Fitting a minibinder to a NUDIX hydrolase

The surface covered by this binder lay mostly on the helices at the C-terminal end of a NUDIX hydrolase from the TACK group of archaea. It combined a stretch of largely nonpolar side chains with a glutamate-rich edge, and extended onto a neighbouring strand and loop.

Target sequence: MSEFGSLIDSRRIYDGRVIGLRVDRIRLPSGEVFDREVVEHRGAVAMLPLLDDGRLLLIRQYRHPVGKILLEIPAGTLSDGETPEHCARRELVEETGYTADDLEELFSCFLAPGYSSEKIHLFLATRLRKVGGNPEIDEFIRLEPTTLEDAEKMIEKGEILDAKTISAIAYFLLTR

The starting minibinder, 64 residues long: NKEPLIQLLEWLIDRAARNMYEARDAIEAAEDDGEDAEEARRRFRVYRRLYRGLDRVLREVKNQ

Here is the predicted structure of the unmutated complex.
């Protein structure tokens, strides 16, 4: 018997476009039984896009769950069967109109494993080239090239609030 | 049962602190030799800003 419990039963409550919700019933080795709510997610990528002039290509994006426009690195959700690298290349173009000749995975992590299966893969994107056209391709996303110095200051002052963005920028500056 | 985000933030904070110590040592070494320490001071300021920002985020994540 697993020390972390055995699955007795699993029931899907919701199956949406981005997430699913299921409830798993677990029996611990002690015999105690409880339910676990699980948000299912295919996984995500995020890209730290470094322009040739040394600025980061950040985006401002409205985030409905928190009701705010946040300054973030570009990110997106894996499609079924899609590798993280393929997803990162596709999502970077879709959100910024730039492609990157080089992608390097910096790290990956689970975002909220207490209730979600979502794992995010963080990439450094370099040798950027503009390949897409209209700056208003997505009316909810605006490009904001940002110097590394300004990014550091915004992190210190709490003007960047997004955890994946803070982590990626700090990881880059602290390890490179 | 540490949450992965907390673990990542703690790792980044520790790395920022170590980088600050290294930059401070470089400043002292340059000053002891009568050399220009401006690049080491610049690095120290970057790492200190990151340390402060990451510490605030960690406190917020922990509800402090």
């Amino acid at each position: 018997m697993s020390e972390f419990g055995s699955l007795i039963d699993s029931r899907r409550i919701y199956d949406g476009r981005v997430i699913g919700l299921r409830v798993d019933r677990i029996r611990l080795p002690s015999g105690e039984v409880f339910d676990r709510e699980v948000v299912e997610h295919r996984g995500a990528v995020a890209m730290l896009p470094l322009l040739d002039d040394g600025r980061l290509l950040l985006i401002r994006q409205y985030r409905h769950p928190v009701g705010k426009i946040l300054l973030e690195i570009p990110a997106g959700t894996l499609s079924d069967g899609e590798t993280p690298e393929h997803c990162a290349r596709r999502e970077l173009v879709e959100e910024t109109g730039y492609t990157a000749d080089d992608l390097e995975e910096l790290f990956s992590c689970f975002l909220a494993p207490g209730y979600s299966s979502e794992k995010i893969h963080l990439f450094l994107a370099t040798r950027l080239r503009k390949v897409g056209g209209n700056p208003e391709i997505d009316e909810f996303i605006r490009l904001e090239p940002t110097t590394l110095e300004d990014a550091e200051k915004m992190i210190e002052k709490g003007e960047i609030l997004d955890a994946k963005t803070i982590s990626a920028i700090a990881y880059f500056l602290l390890t490179r | 049962n540490k949450e992965p985000l907390i673990q990542l933030l703690e790792w980044l904070i520790d790395r920022a602190a170590r980088n600050m110590y290294e930059a401070r040592d470089a400043i002292e070494a340059a000053e002891d030799d009568g050399e220009d320490a401006e690049e080491a001071r610049r690095r120290f300021r970057v790492y200190r800003r990151l340390y402060r920002g990451l510490d605030r985020v960690l406190r917020e994540v922990k509800n402090q």

The binder met this surface with two helices. Helix 1 laid Leu5, Leu8, Trp11 and Leu12 across the target, from Phe107 and Ala163 to Tyr171 and Leu174. Helix 2 set Leu50 and Leu54 against target Ala170, while its Arg49, Arg52 and Arg56 faced the acidic edge around Glu152 and Glu156.

None of these binders was made or assayed, so every structure and outcome is a prediction. Each candidate was compared with its parent, the best design up to that point. In what follows, swapped residues always belong to the binder.

1. Leu5→Ile/Arg56→Lys weakened the modelled interaction. Ile5 still touched target Ala163, but where Arg56 had hydrogen-bonded to the backbone of target Ile155 and Glu156, lysine reached only Glu156. Binder Arg15 also lost its bond to the target's Leu174 backbone. Arginine's broad head can span neighbouring carbonyls more easily than lysine's amine, although either swap could have caused the decline.

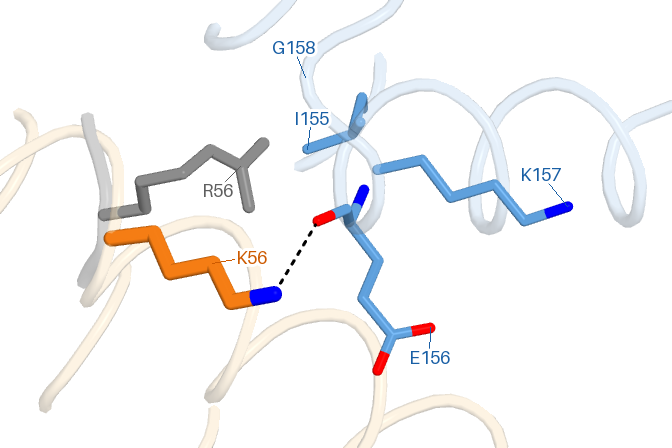
Arg56→Lys near target Ile155 and Glu156, with the old side chain in gray, the new one in orange and target residues in blue. These views use one predicted model apiece and draw its polar contacts as dashes; the text goes by what most predictions agree on, which may be fewer bonds.

2. Leu5→Gln was inferior by the score. Leucine had rested against target Ala163, whereas glutamine gave up that contact and only grazed Phe110 and Leu111. A polar amide was probably a poor match for these nonpolar neighbours.

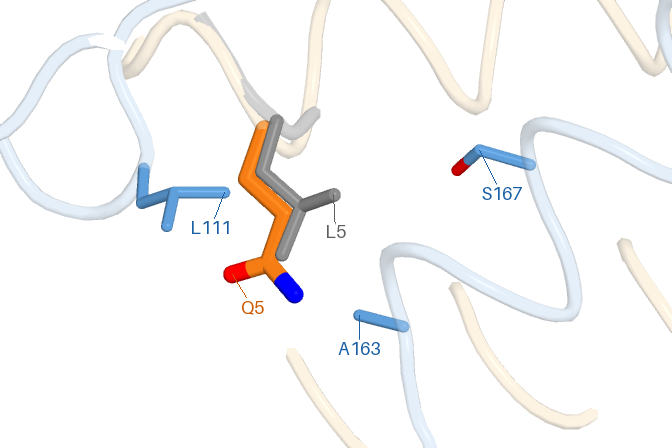
Leu5→Gln with target Leu111, Ala163 and Ser167.

3. With Leu8→Met/Arg56→Val, the modelled interaction became much weaker, and the binder could not be placed reliably. In the parent, Leu8 lay against target Phe107 and Arg56 bonded to the target backbone. Valine's side chain cannot make such bonds, and methionine is more flexible than leucine, but their effects could not be separated.

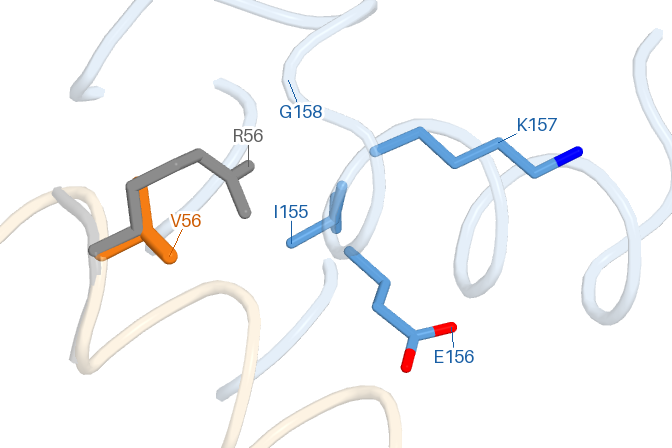
Arg56→Val laid onto the parent's pose, beside target Ile155 and Glu156.

4. Leu50→Lys/Arg56→Glu scored far below the parent and yielded no dependable binding mode. Leu50 had been tucked against target Ala170, Leu173 and Leu174, an awkward place for a charge. Glutamate at 56 would meanwhile point an acid toward backbone carbonyls and target Glu156. Either could have been enough.

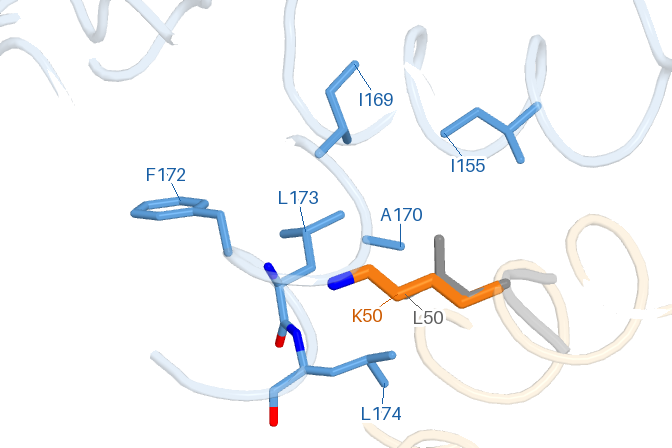
Leu50→Lys superimposed on the parent's pose, among target Ala170, Leu173 and Leu174.

5. Gly53→Phe sharply weakened the modelled interaction, leaving the binder's placement uncertain. The glycine had only brushed target Ile155 and Glu156. That faint contact might have looked like a gap to fill, but more likely helix 2 ran too close to the target here to admit a ring.

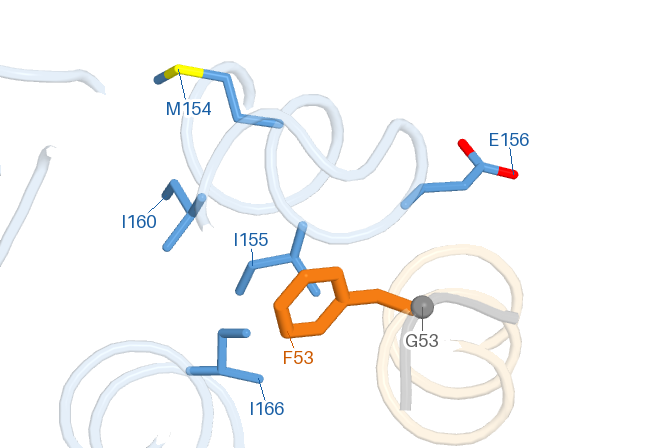
Gly53→Phe laid onto the parent's pose, near target Ile155, Glu156 and Ile166.

6. Arg49→Glu/Arg56→His was greatly inferior by the score, with no trustworthy complex to inspect. Arg49 had formed a salt bridge with target Glu152 and lain against Lys153 and Glu156. Reversing its charge might suit the lysine but would oppose the glutamates, and the shorter histidine may have missed Arg56's backbone partners.

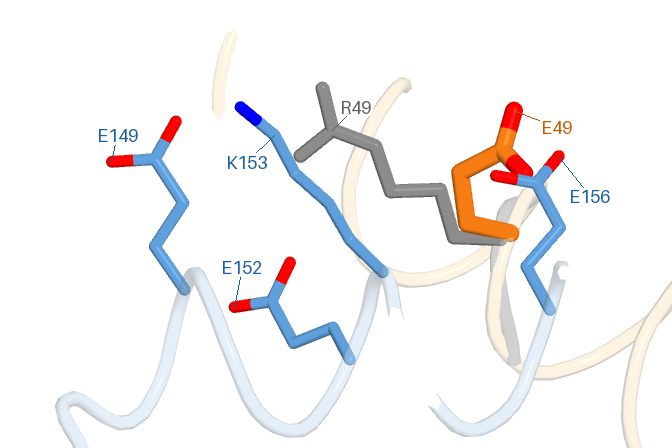
Arg49→Glu overlaid on the parent's pose, with target Glu149, Glu152, Lys153 and Glu156.

7. Arg15→Lys/Tyr21→Glu strengthened the modelled interaction, and this candidate became the parent. Lys15 still touched target Leu174, but lacked arginine's hydrogen bond to that residue's backbone and its contact with Thr175. Position 21 had no consistent target contact before or after. The contacts did not explain the gain, and neither swap could be credited alone.

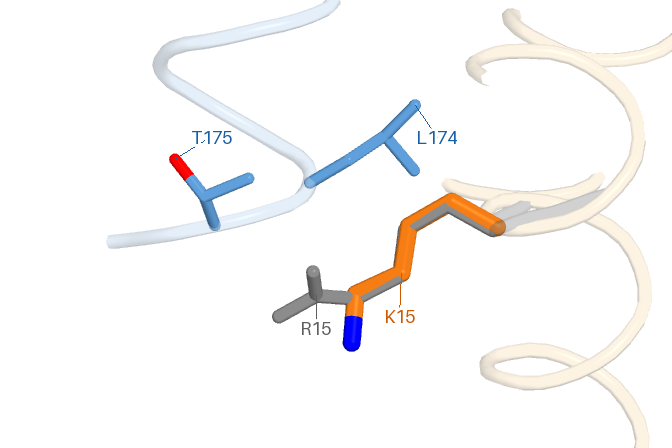
Arg15→Lys beside target Leu174 and Thr175.

8. Leu54→Phe made the modelled interaction much weaker. Leucine had sat against target Ala170, and with phenylalanine no reliable arrangement emerged. Both side chains are hydrophobic, so the likely problem was shape: a wide, rigid ring in a space that suited leucine.

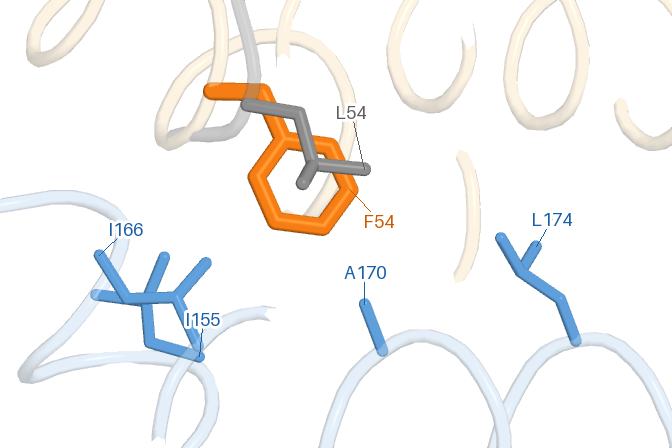
Leu54→Phe with target Ile155, Ile166, Ala170 and Leu174.

9. By the score, Leu5→Phe/Tyr47→Ile was far inferior. Phe5 kept the contact with target Ala163, but Ile47 scarcely reached Leu174, against which the tyrosine had rested. Elsewhere, binder Val57 gained a contact with target Ile166, and binder Leu12 lost one with Ser167. Extra bulk at 5 or shorter reach at 47 may have disturbed the fit.

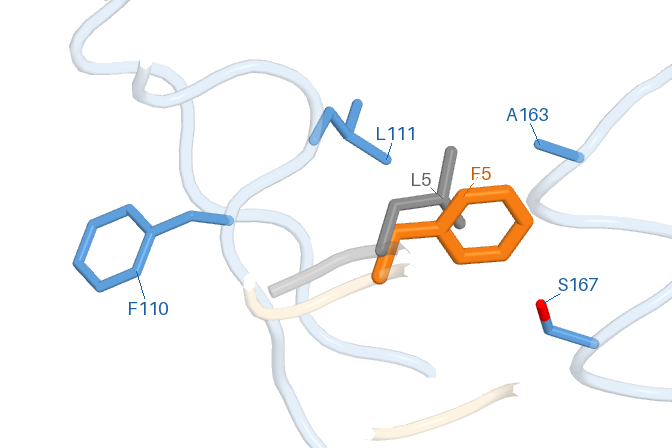
Leu5→Phe near target Phe110, Leu111, Ala163 and Ser167.

10. Leu8→Met/Arg49→Leu brought a steep drop in the modelled interaction, and the binder found no convincing position. Leucine at 49 could not replace the parent's salt bridges to target Glu152 and Glu156. Met8, in place of the leucine against target Phe107, had also appeared in candidate 3 and could have contributed both times.

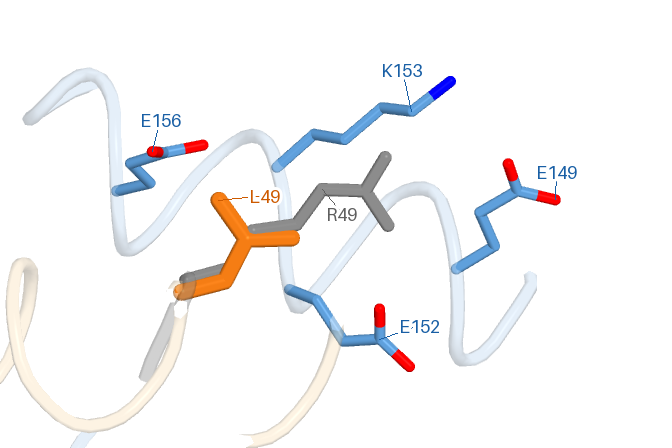
Arg49→Leu laid onto the parent's pose, facing target Glu149, Glu152, Lys153 and Glu156.

11. Arg43→Lys/Val46→Arg was superior by the score, and both swaps were carried forward. Val46 had merely touched target Glu152, while Arg46 formed a salt bridge with it and also reached Leu173. Binder Arg49 picked up a salt bridge to target Glu149. Arginine's long stem and charged tip seemed well suited to this boundary between nonpolar and acidic surface. Position 43 had no lasting target contact in either form, though its share of the gain remained unknown.

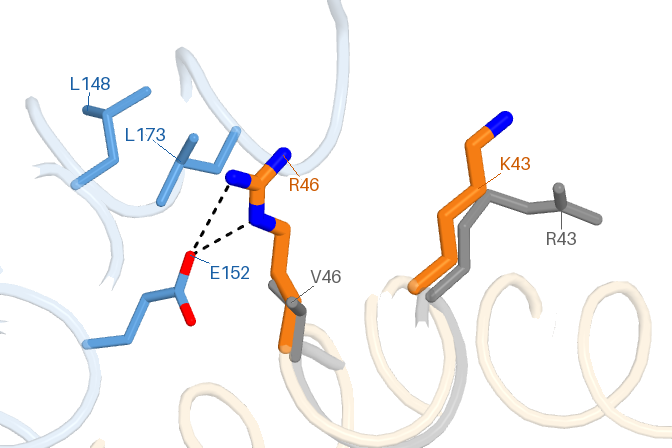
Val46→Arg and Arg43→Lys, with target Leu148, Glu152 and Leu173.

12. Val57→Leu gave a stronger modelled interaction and became the new parent. Valine had only skimmed target Ile166, whereas leucine settled against both Ile166 and Ala163. Binder Leu5 lost its own contact with Ala163, and binder Arg49 regained a salt bridge to target Glu156. One extra carbon probably let position 57 fill nonpolar space, and leucine also favors a helix more than valine does.

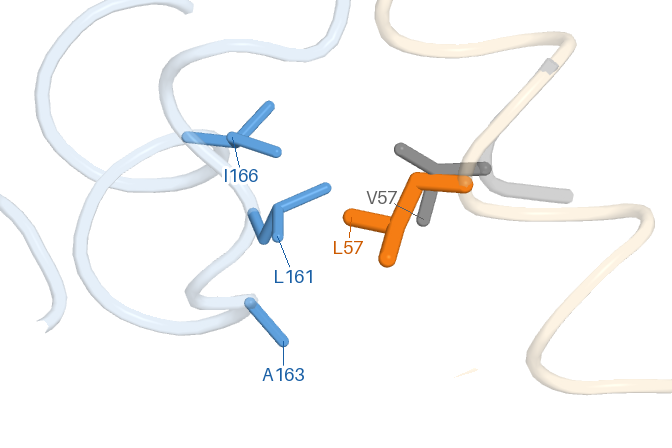
Val57→Leu near target Leu161, Ala163 and Ile166.

13. After Ala16→Gln, the modelled interaction was far weaker. Glutamine touched target Leu174 just as alanine had, while on the other helix Arg52 lost its salt bridge to target Glu156. These changes hardly explained so large a loss, though a longer, polar side chain may have been difficult to accommodate against the leucine.

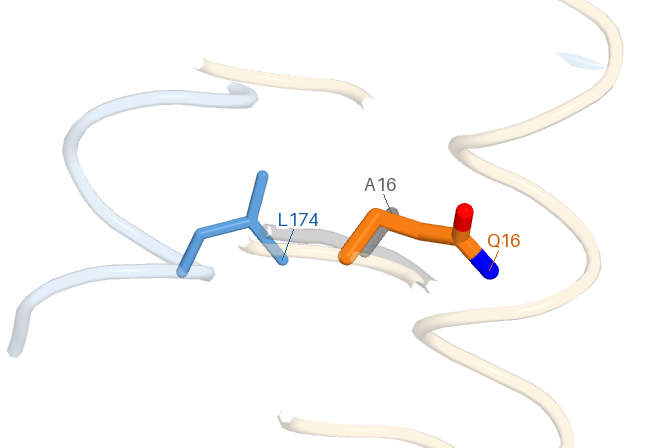
Ala16→Gln beside target Leu174.

14. Arg52→Phe/Leu54→Arg proved markedly inferior by the score, and the complex could not be modelled with confidence. The pair removed the side chain that had salt-bridged to target Glu156 and put a bulky cation where leucine had met Ala170. Each swap plausibly mismatched its surroundings.

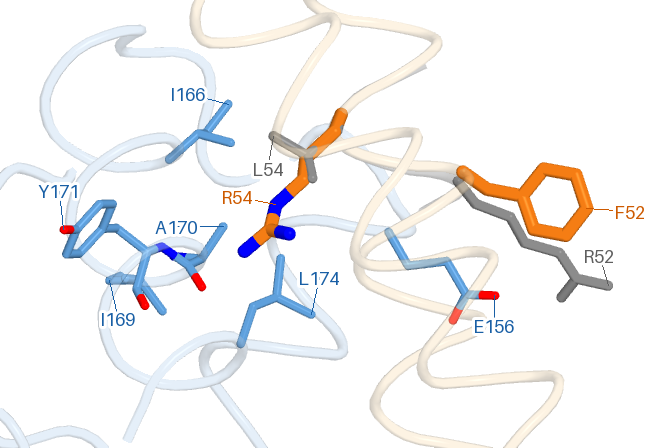
Leu54→Arg and Arg52→Phe overlaid on the parent's pose, with target Glu156, Ile166 and Ala170.

15. The modelled interaction weakened with Lys15→Leu/Leu50→Phe. Leu15 kept the contact with target Leu174, and Phe50 added Glu152 and Ile169 to leucine's partners, Ala170, Leu173 and Leu174. However, binder Leu12 lost touch with target Ser167, and binder Arg49 lost its salt bridge to Glu149. The ring may have nudged the helices out of place, although Leu15 could also have been responsible.

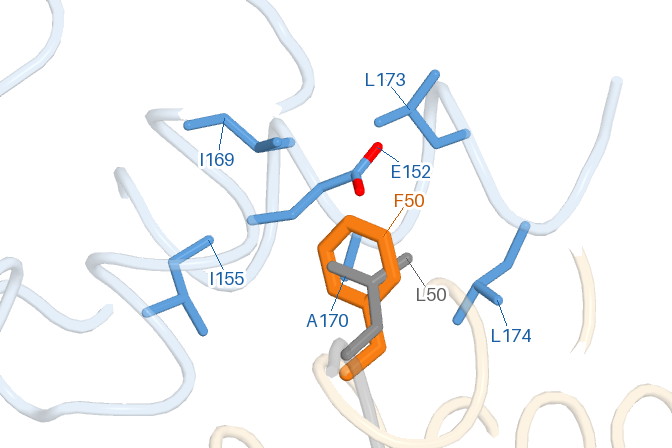
Leu50→Phe among target Glu152, Ile169, Ala170, Leu173 and Leu174.

16. Tyr47→Phe left the modelled interaction essentially unchanged, and the parent was retained. Phenylalanine met target Leu174 as tyrosine had, though binder Arg49 no longer bridged to target Glu149. The hydroxyl appeared dispensable. Together with the shortened reach of isoleucine in candidate 9, this suggested that the ring supplied the contact.

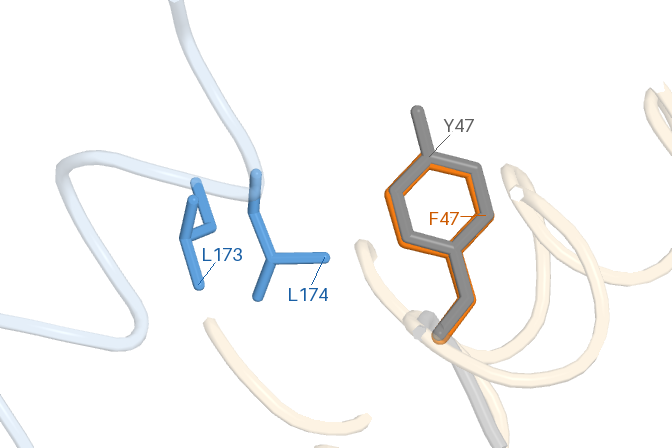
Tyr47→Phe next to target Leu173 and Leu174.

17. Leu50→Lys was far inferior by the score, and no credible docking was found. Made alone, this swap showed that replacing the leucine against target Ala170, Leu173 and Leu174 with lysine was sufficient for a large predicted loss. The likely cost was burying a charge among nonpolar side chains, which could also account for candidate 4.

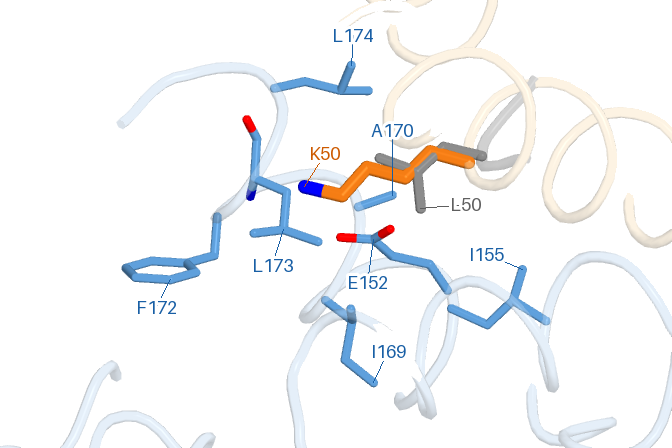
Leu50→Lys laid onto the parent's pose, with target Ile169, Ala170, Leu173 and Leu174.

The best design was candidate 12, carrying Arg15→Lys/Tyr21→Glu/Arg43→Lys/Val46→Arg/Val57→Leu. Its modelled interaction was far stronger than that of the starting binder, and its interface was predicted with confidence.

Final sequence: NKEPLIQLLEWLIDKAARNMEEARDAIEAAEDDGEDAEEARRKFRRYRRLYRGLDRLLREVKNQ

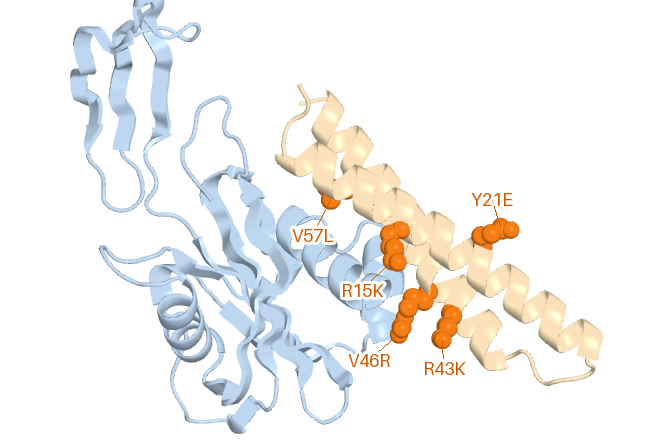
The final complex, with the target in pale blue, the binder in pale orange and side chains that differ from the start as orange spheres.

On the target's nonpolar patch, the predictions favored closely fitted hydrophobic side chains. Binder Leu12, Leu50 and Leu54 gathered around target Ala170, Leu57 reached Ala163 and Ile166, and either tyrosine or phenylalanine served at binder position 47 against Leu174. Binder Leu8 on target Phe107, Trp11 on Tyr171 and Asn19 bonded to the Leu174 backbone also persisted, though none was varied alone. Leucine remained the preferred choice at binder position 5.

Along the acidic edge, the predictions favored long, positive side chains. Binder Arg46, Arg49 and Arg52 paired with the target's cluster of Glu149, Glu152 and Glu156, while Arg56 bonded to the backbone of Ile155 and Glu156. That evidence came from paired swaps, so it supported the pattern more firmly than any one arginine.

The clearest things to avoid in the binder were a charge at 50, a ring at 53 or 54, and a long polar side chain at 5 or 16. The designs predicted to bind best kept Gly53 and Ala16 small, added modest reach at 57, and met the target's glutamates with arginines.